The target is a chaperone protein from Yersinia. The site addressed here is a surface built mostly from beta strands and their adjoining loops, mixing aromatic, aliphatic and acidic side chains.

The target's sequence is: MDESSQLLLQYFATYPHEEGDYININGEYIVYIDTNDDKAELICPFTPVPQQYDSLLQLLSYNYGSKVIFSAADGLVLATTYIDMNDEAEQITEQFQRYLAYIVQTKEQVAYL

The starting binder is an antibody Fv: VH: EVQLVQSGAEVKKPGASVKVSCKASGYTFTMSYMHWVRQAPGQGLEWMGRIDPSDGDTNYAQKFQGRVTMTRDTSISTAYMELSRLRSDDTAVYYCARNTIDYWGQGTLVTVSS VL: QSVLTQPPSVSEAPRQRVTISCSGSSSKRRLYAEHWYQQLPGKAPKLLIYYAIRRPAGVSDRFSGSKSGTSASLAISGLQSEDEADYYCAALNLRTSSAVFGGGTKLTVL

Predicted structure:
Amino acid sequence: MDESSQLLLQYFATYPHEEGDYININGEYIVYIDTNDDKAELICPFTPVPQQYDSLLQLLSYNYGSKVIFSAADGLVLATTYIDMNDEAEQITEQFQRYLAYIVQTKEQVAYL
Amino acid sequence: EVQLVQSGAEVKKPGASVKVSCKASGYTFTMSYMHWVRQAPGQGLEWMGRIDPSDGDTNYAQKFQGRVTMTRDTSISTAYMELSRLRSDDTAVYYCARNTIDYWGQGTLVTVSS
Amino acid sequence: QSVLTQPPSVSEAPRQRVTISCSGSSSKRRLYAEHWYQQLPGKAPKLLIYYAIRRPAGVSDRFSGSKSGTSASLAISGLQSEDEADYYCAALNLRTSSAVFGGGTKLTVL
Repeated sequence: MDESSQLLLQYFATYPHEEGDYININGEYIVYIDTNDDKAELICPFTPVPQQYDSLLQLLSYNYGSKVIFSAADGLVLATTYIDMNDEAEQITEQFQRYLAYIVQTKEQVAYL
Repeated sequence: EVQLVQSGAEVKKPGASVKVSCKASGYTFTMSYMHWVRQAPGQGLEWMGRIDPSDGDTNYAQKFQGRVTMTRDTSISTAYMELSRLRSDDTAVYYCARNTIDYWGQGTLVTVSS
Repeated sequence: QSVLTQPPSVSEAPRQRVTISCSGSSSKRRLYAEHWYQQLPGKAPKLLIYYAIRRPAGVSDRFSGSKSGTSASLAISGLQSEDEADYYCAALNLRTSSAVFGGGTKLTVL
């Protein structure tokens, strides 16, 4: 079982989360989650915003055609996505898993920009 | 270099109003929220509210709703906080702070005494 | 309606490690990120930790943040006399940019 699947199993094992809705990725990243009947918003503060022009262009290029959008706030790159909560439970779970896998797999790549 | 330079100390009587200014430099003023935080002598930090300088949208702490007005002048990159109907327990240092409260002004002491 | 609770004071010997807690009331579906501030006597507060675990440039790696359950924690290792200060947690709402501060914790280095 890969890292993203393990994190997701841990998250749903204690759902719903009364203490706050988030996933802690190995103490390295916090994925903040806001869910209602229609959608879930996932926000992950990632790495410092790159200072070089070419690095910024590369970061922007990741957004084209992607369900995960990188933006900047407070000197950090934020990775944001929305999940449609009106889908079947299996589809919703798969979308959460895809986001977590994306975060885990790309964190090093974005960190070295 | 980000700098937030606030107006000087003020002495006011109960019932008066005070308007503190915060001039920003070293970043694009309209792209970052501006917060106001105060601290009474010997007390903790108290969030008063924030303004979006791009459109003037505000969000105030409930305690100050109806007494505080936050404004800005984008032509001079300056934010303002006005507190009305002052009381002696409004004596505090008033700070402006950018974004997620990452850069702070030097503070403005407002003393309210009869 | 969140309330941030911090211990009023903590103390520890030089070169040791201290942890300061920040806990909120139970609440579902919150987008609140915890930040930590140091306030030296007579100075404006300074950002130490943002988004619970991130350290901005220029802040010593002796300062670290963590988050579990409804609590966030600031840890300070290798305590120095210069670390004597008041420490505040704050919770900022990621959507509205509203905020609330904890009551503050006075750190004494013995």

All structures and binding outcomes here come from computation, and none has been tested by experiment. Numbering is sequential along each chain. Binder residues are marked VH or VL, and unmarked residues belong to the target. Each mutant is made from, and compared with, the current lead, initially the starting design.

Is the VL L92T mutant a better binder than the starting design? Yes, it is predicted to be, and it becomes the current lead. Neither side chain at this CDR-L3 position holds a steady target contact. Elsewhere, VL Arg54 settles against Phe46 and nears the like-charged Lys107, while VL Leu31 leaves Tyr32. These shifts do not clearly explain the gain.

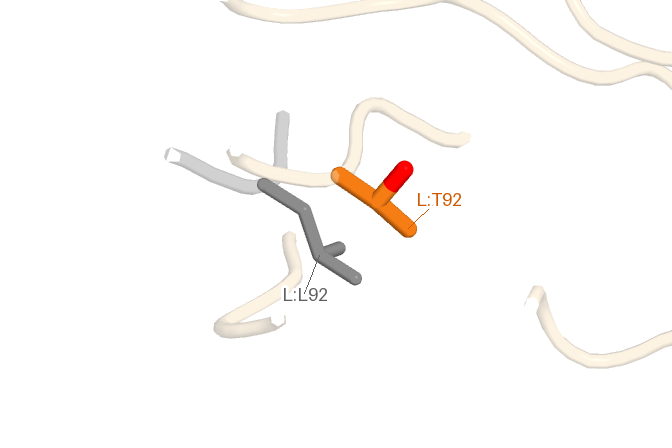
VL L92T, with the old side chain gray and the new one orange; target residues, blue in these close-ups, are too distant to appear here. Throughout, dashed lines are the polar contacts of just the one model drawn; some don't hold up in repeat predictions, and the text doesn't count them.

Is VL R95A going to bind the target worse? Yes, far worse in the prediction. VL Arg95, in CDR-L3, forms salt bridges with Asp34 and Glu41, and the alanine mutant cannot be placed reliably on the target. That acidic pair probably anchors the binder through a long, positive side chain.

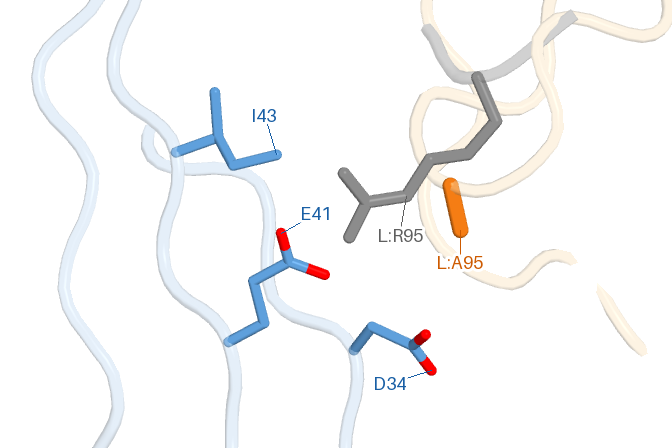
VL R95A with target Asp34, Glu41 and Ile43.

What does VH Y33F with VL S27N/Y32R do to binding strength? Predicted strength falls sharply. In the current lead, VL Ser27 hydrogen-bonds to the Glu18 backbone, VH Tyr33 grazes Asp74, and VL Tyr32 grazes the target's own Tyr32. The mutant has no dependable binding pose, and no one swap can be blamed.

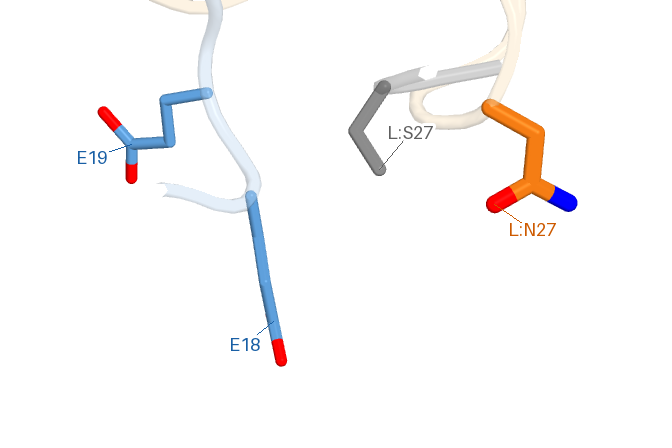
VL S27N, laid onto the current lead's pose, with target Glu18 and Glu19.

In which direction, if any, does VL R30H move binding? Steeply downward, as modelled. The CDR-L1 arginine pairs with Asp34, whereas histidine only brushes Asp21, and VL Ser27 loses its bond to Glu18. Shorter and mostly uncharged, histidine seems a poor partner for this acidic patch.

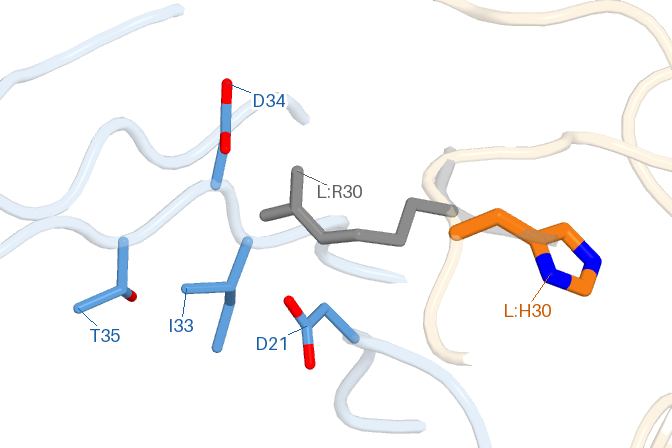
VL R30H with target Asp21, Ile33, Asp34 and Thr35.

How does VL L31Y rank against the current lead? Far below it in predicted binding. VL Leu31, in CDR-L1, rests against Asp34 and hydrogen-bonds through its backbone to Asp21. With tyrosine, no convincing pose emerges, perhaps because the ring is too bulky for the space.

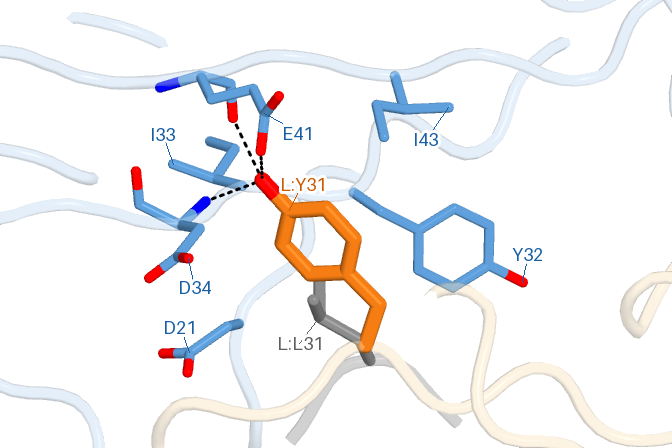
VL L31Y with target Asp21, Tyr32, Asp34 and Ile43.

What is the net effect of VL Y32S? A predicted loss of binding. Both side chains at this CDR-L1 position only skim target Tyr32, and VH Thr100 even gains hydrogen bonds to Asp74. The contacts leave the loss unexplained, although the ring may help shape its own loop.

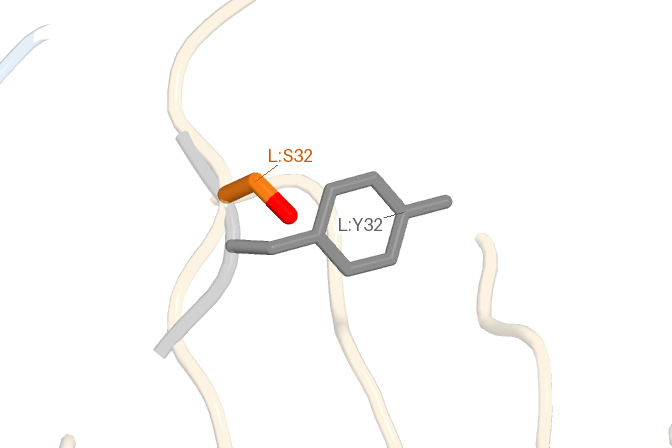
VL Y32S, with no target residue near enough to draw.

Does VH T100Y make a better binder? Yes, according to the prediction, and it becomes the current lead. In CDR-H3, threonine lies against Asp74, while tyrosine covers Gly75 too. VH Asn99 also reaches Gly75, and VL Tyr50 meets Pro48. The broader packing apparently outweighs losing the links from VL Ser27 to Glu18 and VL Arg30 to Asp34.

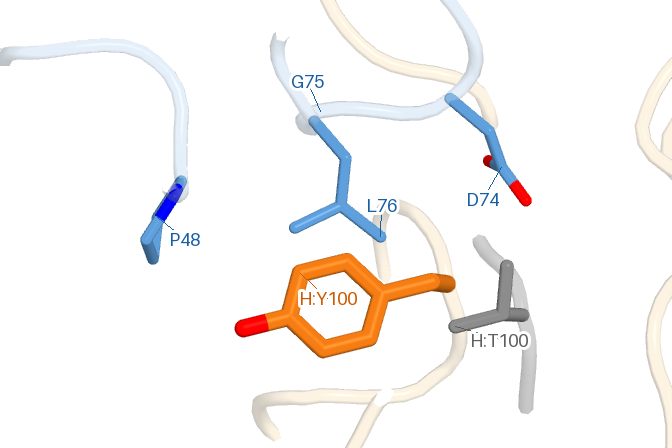
VH T100Y with target Pro48, Asp74, Gly75 and Leu76.

Will VL A33T bind worse? No, it is expected to bind better, and the swap is kept. The CDR-L1 alanine scarcely reaches target Tyr32, but threonine hydrogen-bonds to it, and VL Ser26 picks up a contact with Glu19. A small polar side chain plausibly suits the tyrosine's hydroxyl-bearing edge.

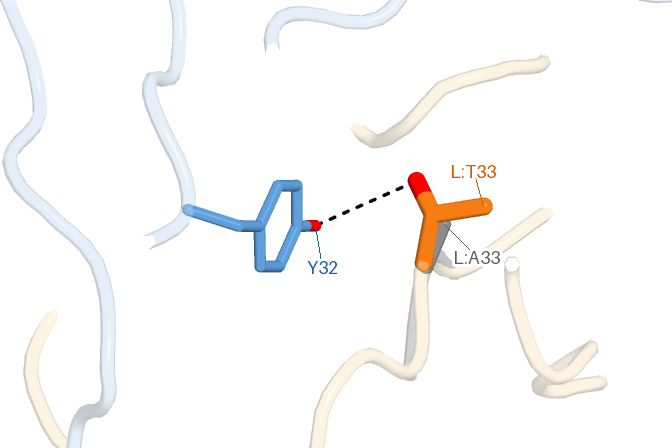
VL A33T with target Tyr32.

How does VH N99D with VL R30K/R54D affect binding strength? Computed strength increases, and all three swaps join the current lead. VH Asp99 keeps the asparagine's packing and adds a hydrogen bond to the Gly75 backbone, despite sitting near the negative Asp74. VL Lys30 forms a salt bridge with Asp34, as arginine does going into this mutant. In CDR-L2, VL Asp54 gives up a bond to the Glu28 backbone but removes a positive charge near Lys107. The credit cannot be divided among them.

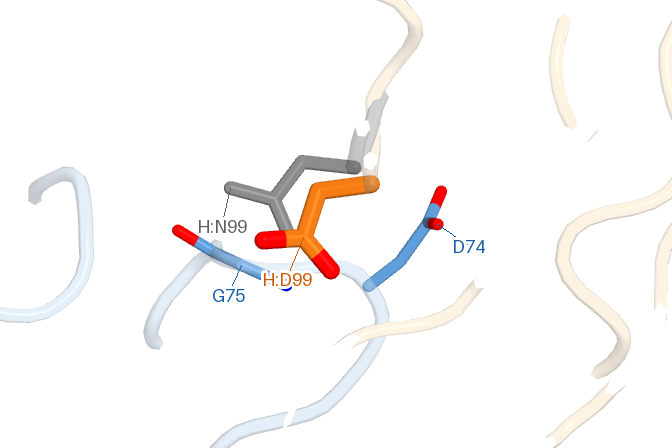
VH N99D with target Asp74 and Gly75.

Which way does binding go with VL Y51K? Downward, in the prediction. The CDR-L2 tyrosine lies across Pro45, Phe46, Leu76 and Leu78 and hydrogen-bonds to the Val77 backbone. Lysine bonds to the Pro45 and Phe46 backbone, but covers less of the patch and brings positive charge near Lys107. This largely nonpolar surface appears to prefer a ring.

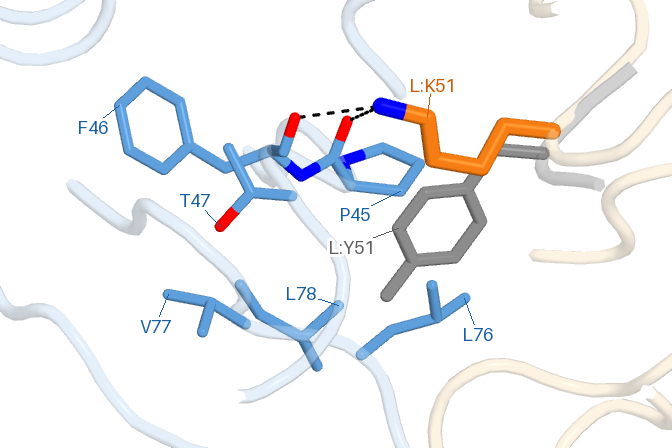
VL Y51K with target Pro45, Phe46, Leu76, Val77 and Leu78.

Where does VH M31R rank? Level with the current lead in predicted binding, so it is not adopted. Neither methionine nor arginine at this CDR-H1 position touches the target steadily, which probably accounts for the tolerance.

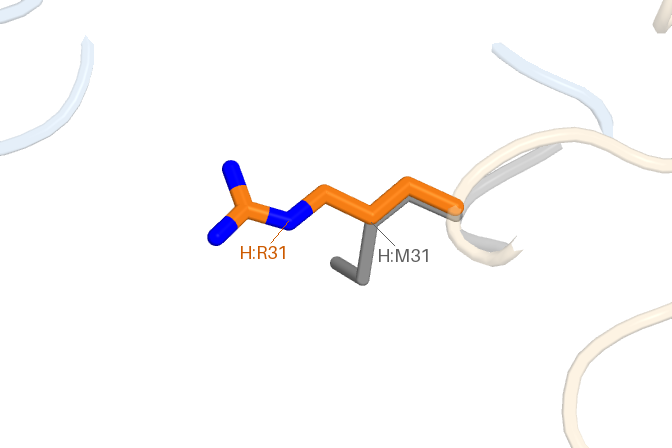
VH M31R, with no target residue within drawing distance.

What is the net result of VL R29E/L31P/Y51R? A large predicted loss. VL Glu29 drops the arginine's faint contact with Asp21. VL Pro31, lacking a backbone NH, loses the bond to Asp21 and retains only Ile43 from the leucine's packing on Tyr32, Asp34 and Ile43. VL Arg51 abandons Leu76 and Leu78 and approaches Lys107. Any of these could contribute.

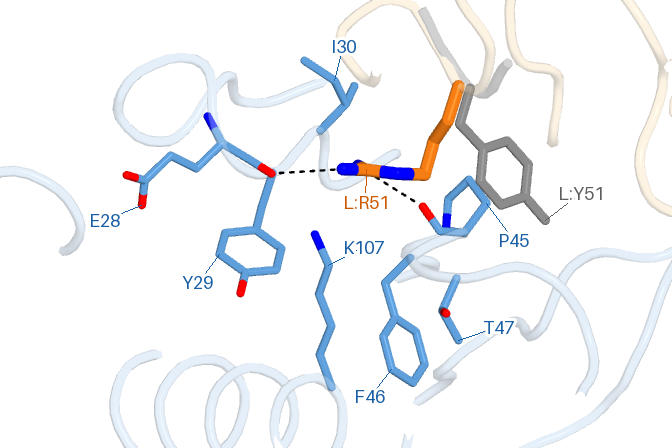
VL Y51R with target Glu28, Ile30, Pro45, Phe46 and Lys107.

Is VH Y33S a better binder than the current lead? No, the two are predicted to be on par, and the lead stands. In CDR-H1, tyrosine's packing on Asp74 gives way to a serine hydrogen bond, while VH Arg50 and VL Ser97 also engage that aspartate. Polar contacts seem to compensate for the missing ring.

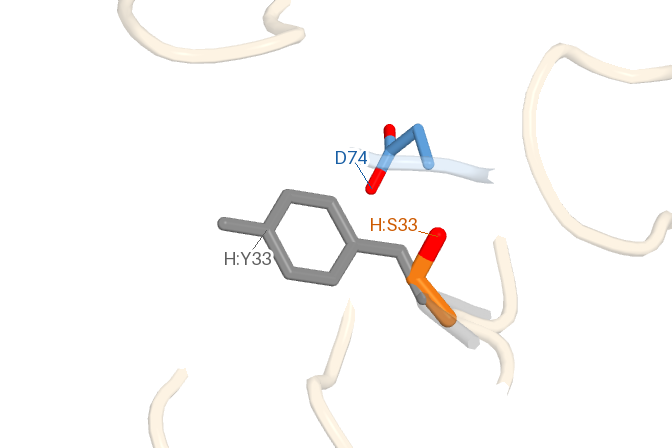
VH Y33S with target Asp74.

Does the reversion VH Y100T bind worse? Yes, as modelled, so tyrosine stays. By now the tyrosine spans Pro48, Asp74, Gly75 and Leu76. Threonine hydrogen-bonds to the Asp74 backbone but, of that packing, keeps only Leu76. This supports the inference that breadth of coverage matters here.

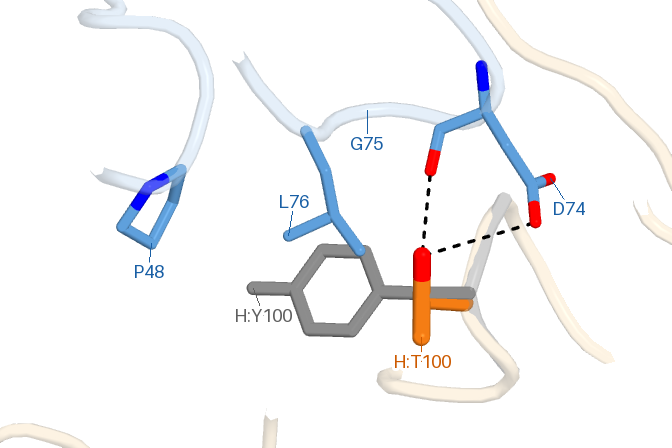
VH Y100T with target Pro48, Asp74, Gly75 and Leu76.

What impact does VL R29M have on binding strength? Essentially none is predicted, and the current lead is retained. The CDR-L1 arginine only brushes Asp21, and methionine makes no steady contact, so the positive charge here looks dispensable.

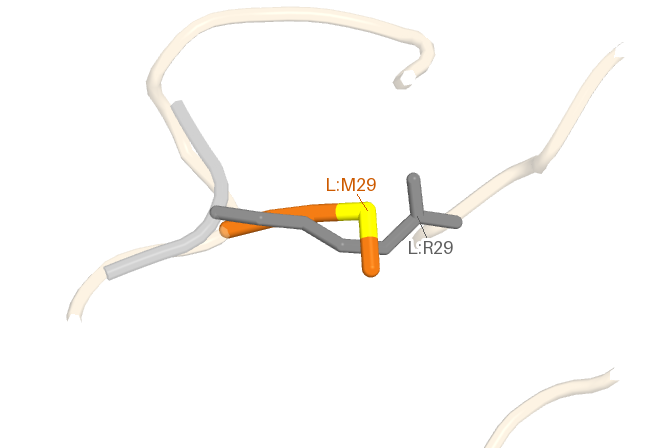
VL R29M, with no target residue close enough to show.

In which direction does VH M31R/Y33S with VL S98D shift binding? In neither, by prediction, so these swaps are left out. VH Arg31 grazes Leu56, VH Ser33 again trades packing for a hydrogen bond to Asp74, and CDR-L3 position 98 stays clear of the target. VL Ser97 gains a bond to Asp74 while VH Asp99 loses its bond to Gly75, changes that may offset each other.

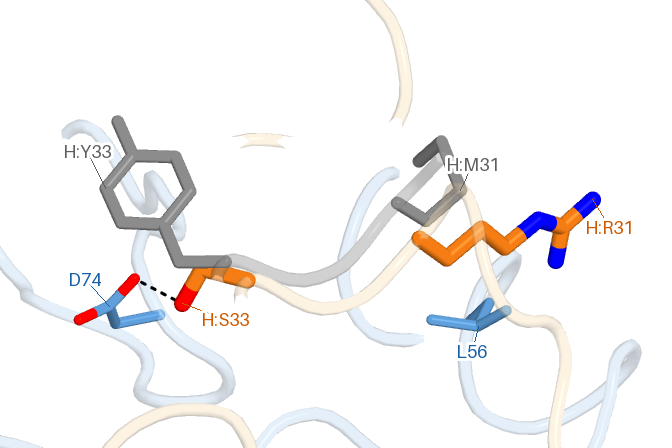
VH M31R/Y33S with target Leu56 and Asp74.

The best design overall carries VH N99D/T100Y and VL R30K/A33T/R54D/L92T. It is predicted to bind far better than the starting design, with a confidently modelled interface.

Its sequence is: VH: EVQLVQSGAEVKKPGASVKVSCKASGYTFTMSYMHWVRQAPGQGLEWMGRIDPSDGDTNYAQKFQGRVTMTRDTSISTAYMELSRLRSDDTAVYYCARDYIDYWGQGTLVTVSS VL: QSVLTQPPSVSEAPRQRVTISCSGSSSKRKLYTEHWYQQLPGKAPKLLIYYAIDRPAGVSDRFSGSKSGTSASLAISGLQSEDEADYYCAATNLRTSSAVFGGGTKLTVL

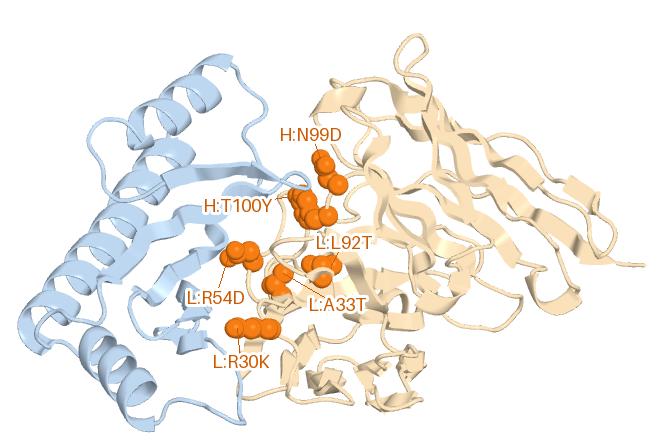
The whole final complex, with the target pale blue, the binder pale orange and side chains that differ from the start as orange spheres.

The predictions favor long, positive side chains facing the target's acidic patch: arginine at VL 95 for Asp34 and Glu41, and lysine or arginine at VL 30 for Asp34. They favor tyrosine at VL 51 over Pro45, Phe46, Leu76 and Leu78, tyrosine at VH 100 across Pro48 and the Asp74 to Leu76 stretch, and leucine at VL 31 beside Tyr32 and Ile43. Framework residues VL 67 to 70 add contacts around Tyr22, though no swap tests them.

Threonine is preferred at VL 33 and VL 92, and tyrosine at VL 32, for less certain reasons; the VL Thr33 hydrogen bond does not persist in the final model. VL 29, VH 31 and VH 33 tolerate some change. The predictions argue against removing the positive charge at VL 95 or VL 30, crowding VL 31, shrinking VH 100, or replacing the ring at VL 51 with a positive side chain near Lys107.